The target was a response regulator from Larkinella.

Target sequence: MKLPNAQQFGKADLSVRVLIVEDNFINQTFLSTLLRKYGIPSIVVSNGLEAVNFLKTQTVDLVLMDIQMPVMDGLTATQQIRQQLGLQIPVVAVTSNPEFDARPRCQEAGMDDFLAKPIQKKQLEGILERFLLLKATKPPIVDQSYLREITGDDNELIGELITFFKSELPINRQALFEAIEHNKRDQFDHLAHRFRSSLNSVAMLDIAAGLKKLEKNPALTNEEIHNQLTLLFNEIVAGLQSLEEFIKK

Starting binder sequence: MSERERVIEELKEVYREIAEEVEDPELKRDFRALARDPDFDAQRVVLHKAARSVKRRLAEGGDKEVLERIMELPKKSLRVIMRILAVR

Backbone model:
Amino acid sequence: MKLPNAQQFGKADLSVRVLIVEDNFINQTFLSTLLRKYGIPSIVVSNGLEAVNFLKTQTVDLVLMDIQMPVMDGLTATQQIRQQLGLQIPVVAVTSNPEFDARPRCQEAGMDDFLAKPIQKKQLEGILERFLLLKATKPPIVDQSYLREITGDDNELIGELITFFKSELPINRQALFEAIEHNKRDQFDHLAHRFRSSLNSVAMLDIAAGLKKLEKNPALTNEEIHNQLTLLFNEIVAGLQSLEEFIKK
Amino acid sequence: MSERERVIEELKEVYREIAEEVEDPELKRDFRALARDPDFDAQRVVLHKAARSVKRRLAEGGDKEVLERIMELPKKSLRVIMRILAVR
């Protein structure tokens, strides 16, 4: 078994970042310092409530979640991330007792793996390899192969689709948020359905699927939809930059 | 008839034309379904399937001029979709 080394992660210059949710300063410092040695930026918050609030408006690629914390524990925070925010970001539990805090409770809350305290470098490296290297194989925000195929590699048509999408983006964003803010769920569902066609036309297929999960969903509150919509539009902005680089080639 | 209704009818006509030109029975059935009720989720999947069919036939040595003509109708439908989406 070969362990990843600092050159592998440090050379990646990844556009990834990790959220550390830990109330203990020593553990915060250990994790952030080790991640920095690998060239991985991290954000540190001190409890589950801060983590949930951070994730309402910011994206990360991995969450290291201490289970036992004041204010809001890690199980409760993970449940809110999964159920209220609708996020599938990998969440790795950090626990003093992996046998007692074992998989059934953490899996039911939606956690993806464990790190035992005291946190060993080797175990953290395994988590980073599993979740951040797999993240490098994540489908891109814009499926360029799909875009080329449906347009027959017609660069003029591709440019037309991108230009139209850009011109409609602020109008659709405003309309979608206004519908939710005024509790007009039927209007939101209609607008979301139409906007998914725009997203598909520029090959933002996973974002469109994420938007579809918000439509006709009585299990979600308007606040939850608002938060998830905010995250989707952050991804759309990143995808737009990818589209603009695509047509420059 | 409203402008939106006219553009939707134009989209349906494009799908009817595609259905007549494709040879694949599954694609023909899919485009006929789109011509009756254009559905943005179904459109995404069906257009991708059609594009892949054209790509495969070109790789197998199909007539380039014929296959380019067949591809023009799906491309036209994308432009009609943009016009539908521009109507508020």

All structures and effects described here were computationally predicted, and none was confirmed by experiment.

## Step 1: A51H

Following A51H, predicted binding to the target was greatly reduced. Ala51, in helix 3 of the binder, had rested against the target's Glu149. Histidine kept that contact and added a hydrogen bond to the Glu149 backbone, but binder Lys55 lost its salt bridge to the same glutamate, and binder Leu85 lost contact with target Ser198. The ring may have been too bulky to fit without disturbing the interface. The starting design remained the baseline.

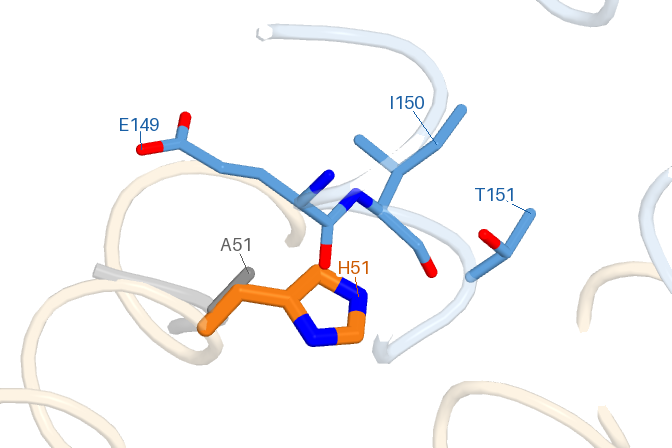
The A51H swap near target Glu149, Ile150 and Thr151, with the old side chain in gray, the new one in orange and target residues in blue. Only one of the repeated predictions is pictured each time, with dashes for its possible hydrogen bonds; a bond that most other predictions lack is treated as absent in the text.

## Step 2: M82L

With M82L, affinity for the target was expected to fall steeply. Met82, in binder helix 4, had lain against target Glu160, Leu161 and Phe164, whereas the leucine variant could not be placed reliably on the target. Both side chains are hydrophobic, so the site plausibly depended on the longer, unbranched and more flexible shape of methionine. The swap was discarded.

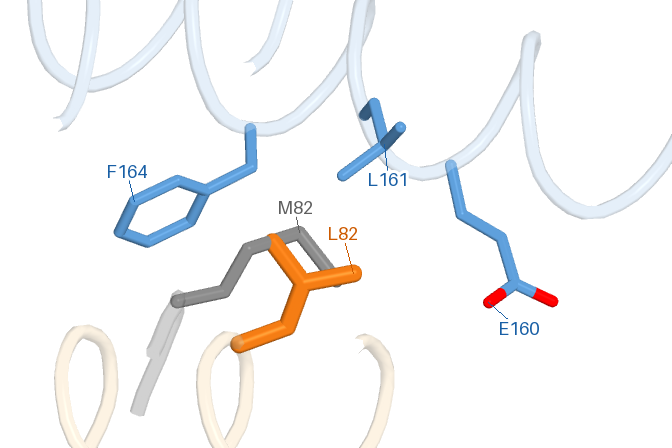
The M82L swap beside target Glu160, Leu161 and Phe164.

## Step 3: V80I

Carrying V80I, the binder was predicted to bind better than the baseline. Neither valine nor isoleucine at this helix 4 position made a persistent contact with the target, although binder Lys55 gained packing against target Glu149. The contacts did not clearly explain the gain, which may have been an indirect effect of the larger side chain within the binder. The V80I design became the baseline.

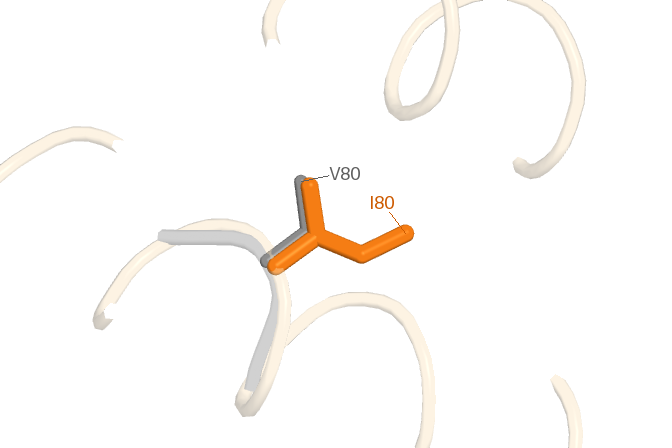
The V80I swap, with no target residue near enough to be drawn.

## Step 4: R4I

By the model's reckoning, the R4I variant was about as good a binder as the baseline. Arg4, in binder helix 1, had placed its positive charge near target Arg194. Isoleucine removed this pairing of like charges and formed no lasting contact of its own, suggesting that any repulsion had cost little. Arg4 was retained.

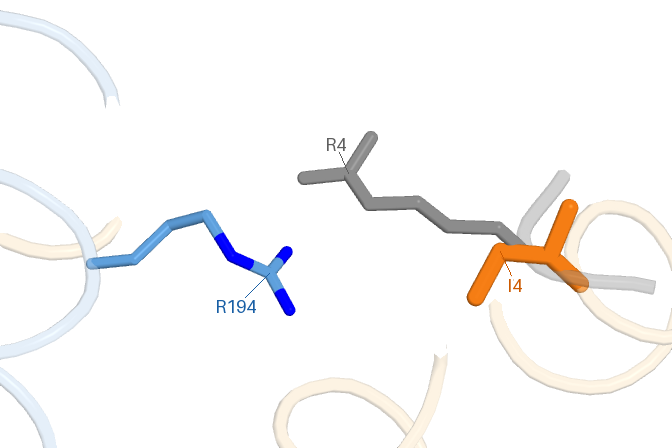
The R4I swap and target Arg194.

## Step 5: H48R

Variant H48R was predicted to be roughly affinity-preserving. In helix 3, the binder's His48 had packed against target Tyr146 and Ile150 and hydrogen-bonded to Glu149. Arginine kept the Tyr146 contact and formed salt bridges with target Asp143 and Glu149. Binder Arg44 and Arg52 gained contacts with target Leu205 and Glu149, respectively, but binder Lys55 let go of Glu149, and binder Phe40 parted from target Arg194. Gains and losses apparently cancelled, and the swap was not adopted.

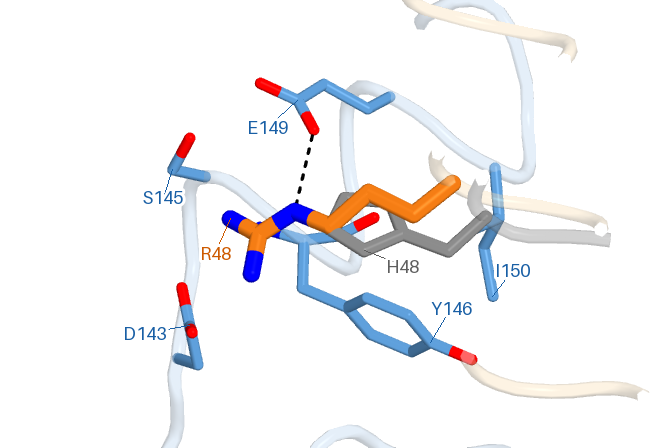
The H48R swap among target Asp143, Tyr146, Glu149 and Ile150.

## Step 6: L85F

Following L85F, modelled binding was reduced. Leu85, in binder helix 4, had sat among target Phe164, Arg194, Ser197 and Ser198, with a backbone hydrogen bond to Arg194. Phenylalanine kept all but the Ser197 contact and also reached target Glu168, Asn172 and Phe195, while binder Met71 gained contact with target Ile150. The wider footprint did not account for the decline, though the rigid ring may have fitted less comfortably than leucine. Leu85 stayed.

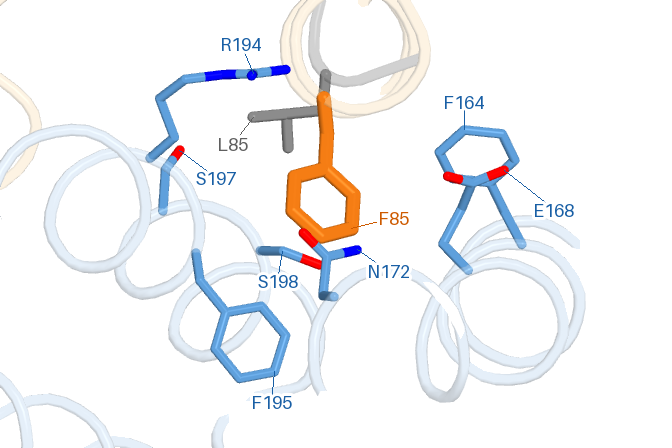
The L85F swap with target Phe164, Glu168, Asn172, Arg194, Phe195 and Ser198.

## Step 7: R79E

With R79E, affinity was expected to decrease sharply. Arg79, in binder helix 4, had leaned on target Leu157 and formed a salt bridge with Glu160. No dependable bound arrangement emerged for the variant. Reversing the charge probably turned attraction into repulsion at this acidic part of the target, and the swap was rejected.

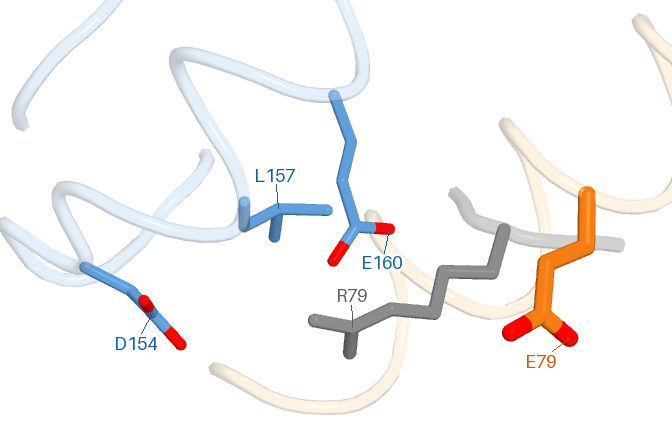
The R79E variant overlaid on the earlier design's pose, near target Asp154, Leu157 and Glu160.

## Step 8: K75L

Carrying K75L, the binder was computed to bind far worse than the baseline. Lys75, one turn from Arg79 on binder helix 4, had contacted target Thr151 and Leu157 while forming a salt bridge with Asp154. Leucine still touched Thr151 and Leu157 but no longer engaged Asp154. Nonpolar packing thus seemed unable to replace the charge pair, and the lysine was kept.

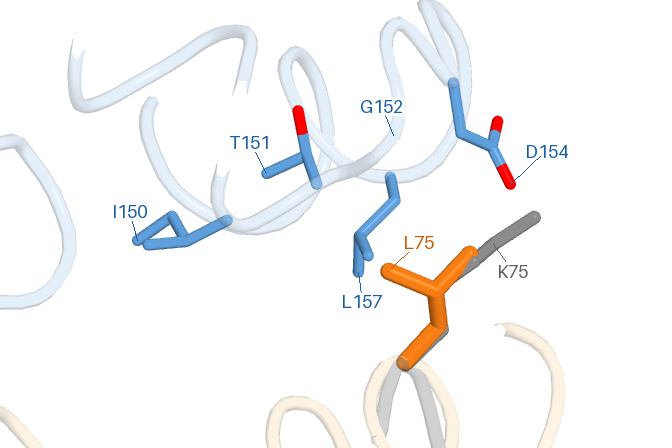
The K75L swap beside target Thr151, Asp154 and Leu157.

## Step 9: D41S

The model judged the D41S variant a weaker binder than the baseline. Asp41, in binder helix 3, had formed salt bridges with target Arg196 and Lys212, whereas serine only grazed His193 and Arg196. Binder Phe40 also lost target Arg194, although binder Met71 picked up target Gly152. A short, neutral side chain was presumably a poor match for this basic patch, and the baseline was unchanged.

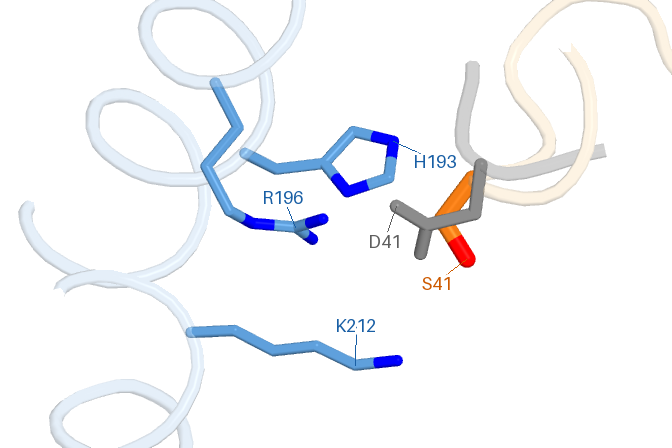
The D41S swap facing target His193, Arg196 and Lys212.

## Step 10: R88Y

Variant R88Y was predicted to be strongly affinity-lowering. Arg88, in the loop at the binder's C-terminus, had formed a salt bridge with target Glu168 while lying near the like-charged Arg194. With tyrosine there, the binder's placement became too uncertain for contacts to be assigned. The attraction to Glu168 may have mattered more than any repulsion from Arg194. The swap was set aside.

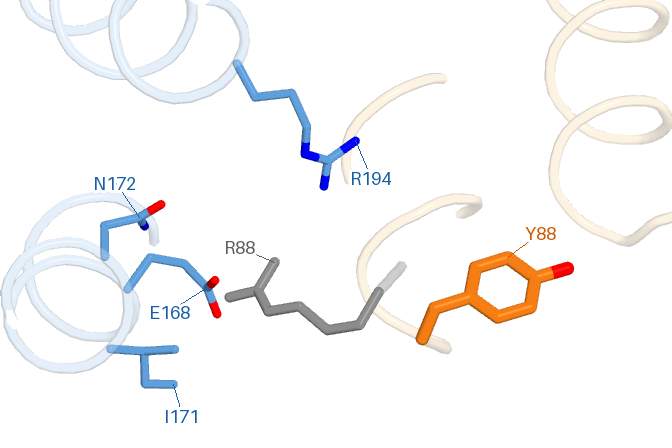
The R88Y variant overlaid on the earlier design's pose, with target Glu168, Ile171, Asn172 and Arg194.

## Step 11: H48V

Following H48V, computed binding was weakened. Valine preserved this helix 3 position's contact with target Tyr146, but lost the histidine's packing against Ile150 and its hydrogen bond to Glu149. As with H48R, binder Arg52 met Glu149, while binder Lys55 and Phe40 lost target Glu149 and Arg194, respectively. Arginine had perhaps offset these losses through its own salt bridges, which valine could not form. His48 was retained.

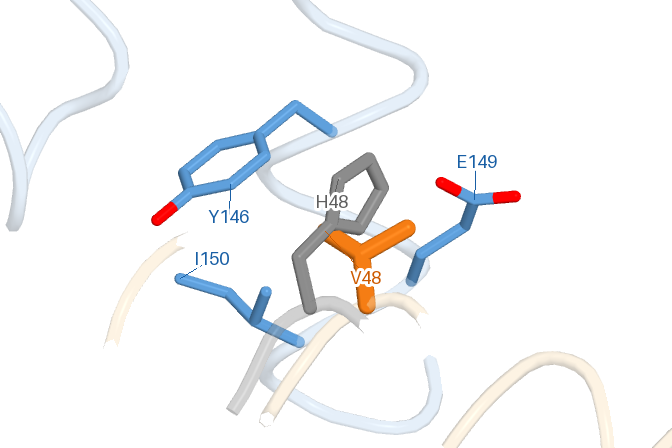
The H48V swap next to target Tyr146, Glu149 and Ile150.

## Step 12: D41N

With D41N, affinity was expected to decrease. Asparagine hydrogen-bonded to target His193 and Arg196 in place of the aspartate's salt bridges to Arg196 and Lys212, and binder Phe40 again lost target Arg194. Because asparagine is close to aspartate in size and shape, this step pointed more directly to the negative charge as the useful property. The swap was not carried forward.

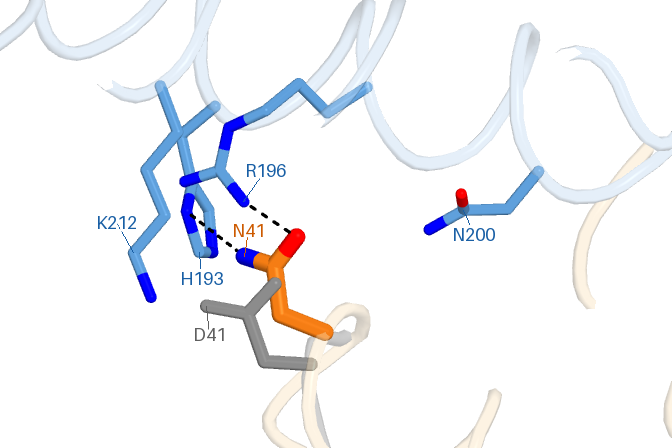
The D41N swap with target His193, Arg196, Asn200 and Lys212.

## Step 13: A51K

Carrying A51K, the binder was predicted to bind much more weakly than the baseline. Like alanine, lysine lay against target Glu149, but it formed no salt bridge despite its opposite charge. Binder His48 lost its hydrogen bond to Glu149 and its contact with target Ile150, and binder Phe40 lost target Arg194. New packing by binder Asp41, Arg44 and Leu78 did not compensate. As in A51H, a large side chain appeared to unsettle its neighbours, and Ala51 stayed.

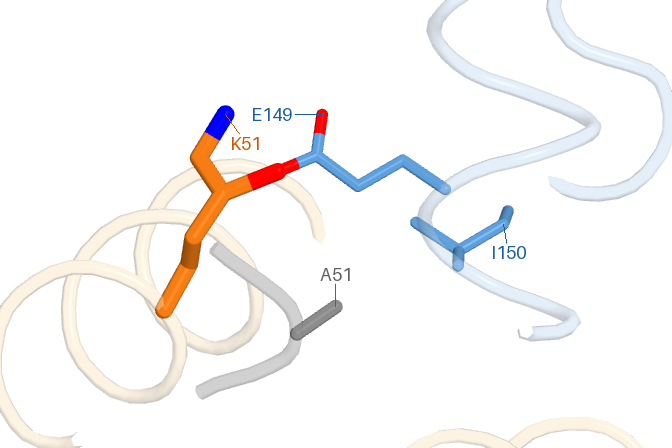
The A51K swap beside target Glu149 and Ile150.

## Step 14: R44H

By the model's reckoning, the R44H variant was a stronger binder than the baseline. Arg44, in binder helix 3, had rested on target Asn200. Histidine kept that contact, added packing against Ser197 and hydrogen-bonded to Ser201. Binder Leu47 and Ala51 now met target Ile150, and binder Met71 reached target Gly152, while Ala51 and Lys55 ceased to pack against target Glu149. The compact, polar ring may have suited the small polar residues opposite it and let helix 3 settle onto Ile150. R44H joined V80I in the baseline.

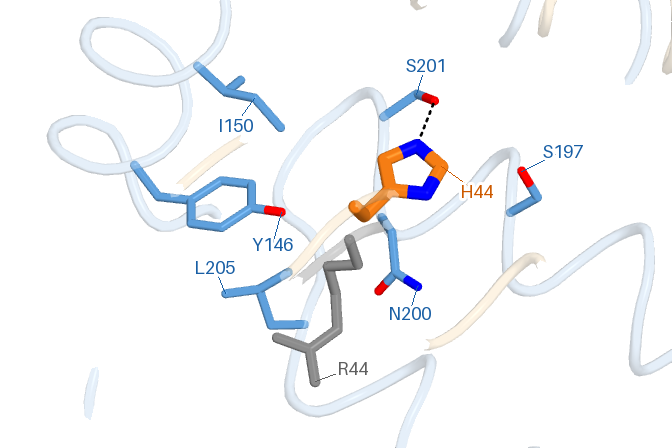
The R44H swap among target Tyr146, Ile150, Ser197, Asn200 and Ser201.

## Step 15: D41L

Variant D41L was modelled as affinity-lowering. Leucine lay against target His193 and Arg196 but could not reproduce the aspartate's salt bridges to Arg196 and Lys212, and binder Leu85 lost contact with target Ser198. Hydrophobic bulk, like the neutral polar groups tried earlier, seemed no substitute for the charge. Asp41 was kept.

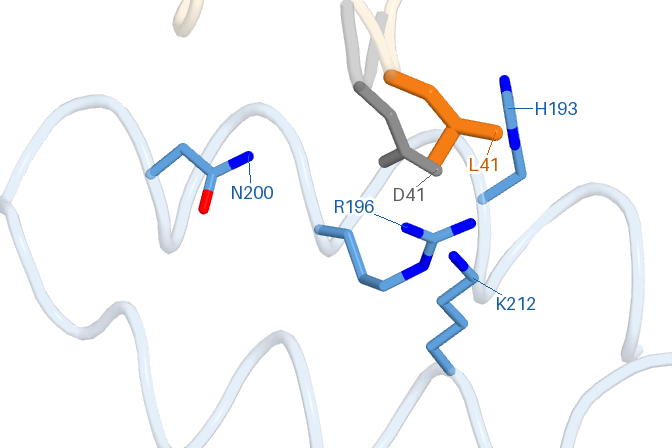
The D41L swap near target His193, Arg196, Asn200 and Lys212.

## Step 16: A51S

Following A51S, predicted binding was reduced. In the current baseline, binder Ala51 packed against target Ile150, and serine exchanged that contact for a hydrogen bond to the backbone of target Glu149. Since serine is only slightly larger than alanine, the position appeared to prefer a side chain that was nonpolar as well as small, consistent with the histidine and lysine results. The swap was discarded.

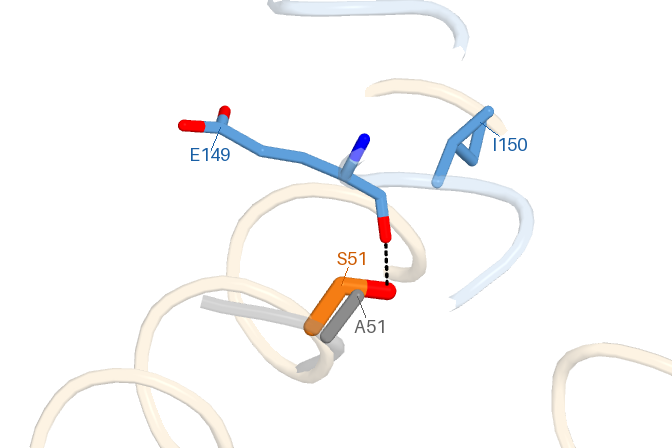
The A51S swap next to target Glu149 and Ile150.

## The resulting design and the target's preferences

The best design was V80I/R44H, which was predicted to bind far better than the starting design and had a confidently modelled interface.

Final binder sequence: MSERERVIEELKEVYREIAEEVEDPELKRDFRALARDPDFDAQHVVLHKAARSVKRRLAEGGDKEVLERIMELPKKSLRIIMRILAVR

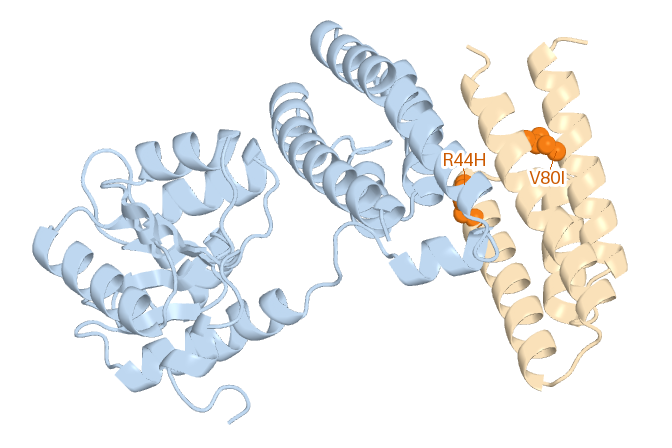
The whole final complex, with the target in pale blue, the binder in pale orange and the side chains changed by V80I/R44H as orange spheres.

The predictions favored an interface carried by binder helices 3 and 4, with nonpolar side chains of suitable shape at its centre. Binder Met82, Leu85 and Ala86 gathered around target Phe164, while binder Leu47, Ala51 and Leu78 covered target Ile150. Flexible methionine was preferred to leucine at position 82, leucine to phenylalanine at 85, and small, nonpolar alanine to every alternative tried at 51. Isoleucine was preferred to valine at 80, despite having no stable contact with the target.

Around these residues, the predictions favored complementary charges: an acid at binder position 41 for target Arg196 and Lys212, and bases at 75, 79 and 88 for target Asp154, Glu160 and Glu168, respectively. Position 44 was better served by a compact, hydrogen-bonding histidine than by arginine, and position 48 by a residue able to make a polar interaction with target Glu149, whether histidine or arginine.

On this evidence, the changes to avoid were neutralizing or reversing those paired charges, shortening and branching the side chain at 48 or 82, adding bulk at 51 or 85, and adding polarity at 51, even where the replacement offered a new contact.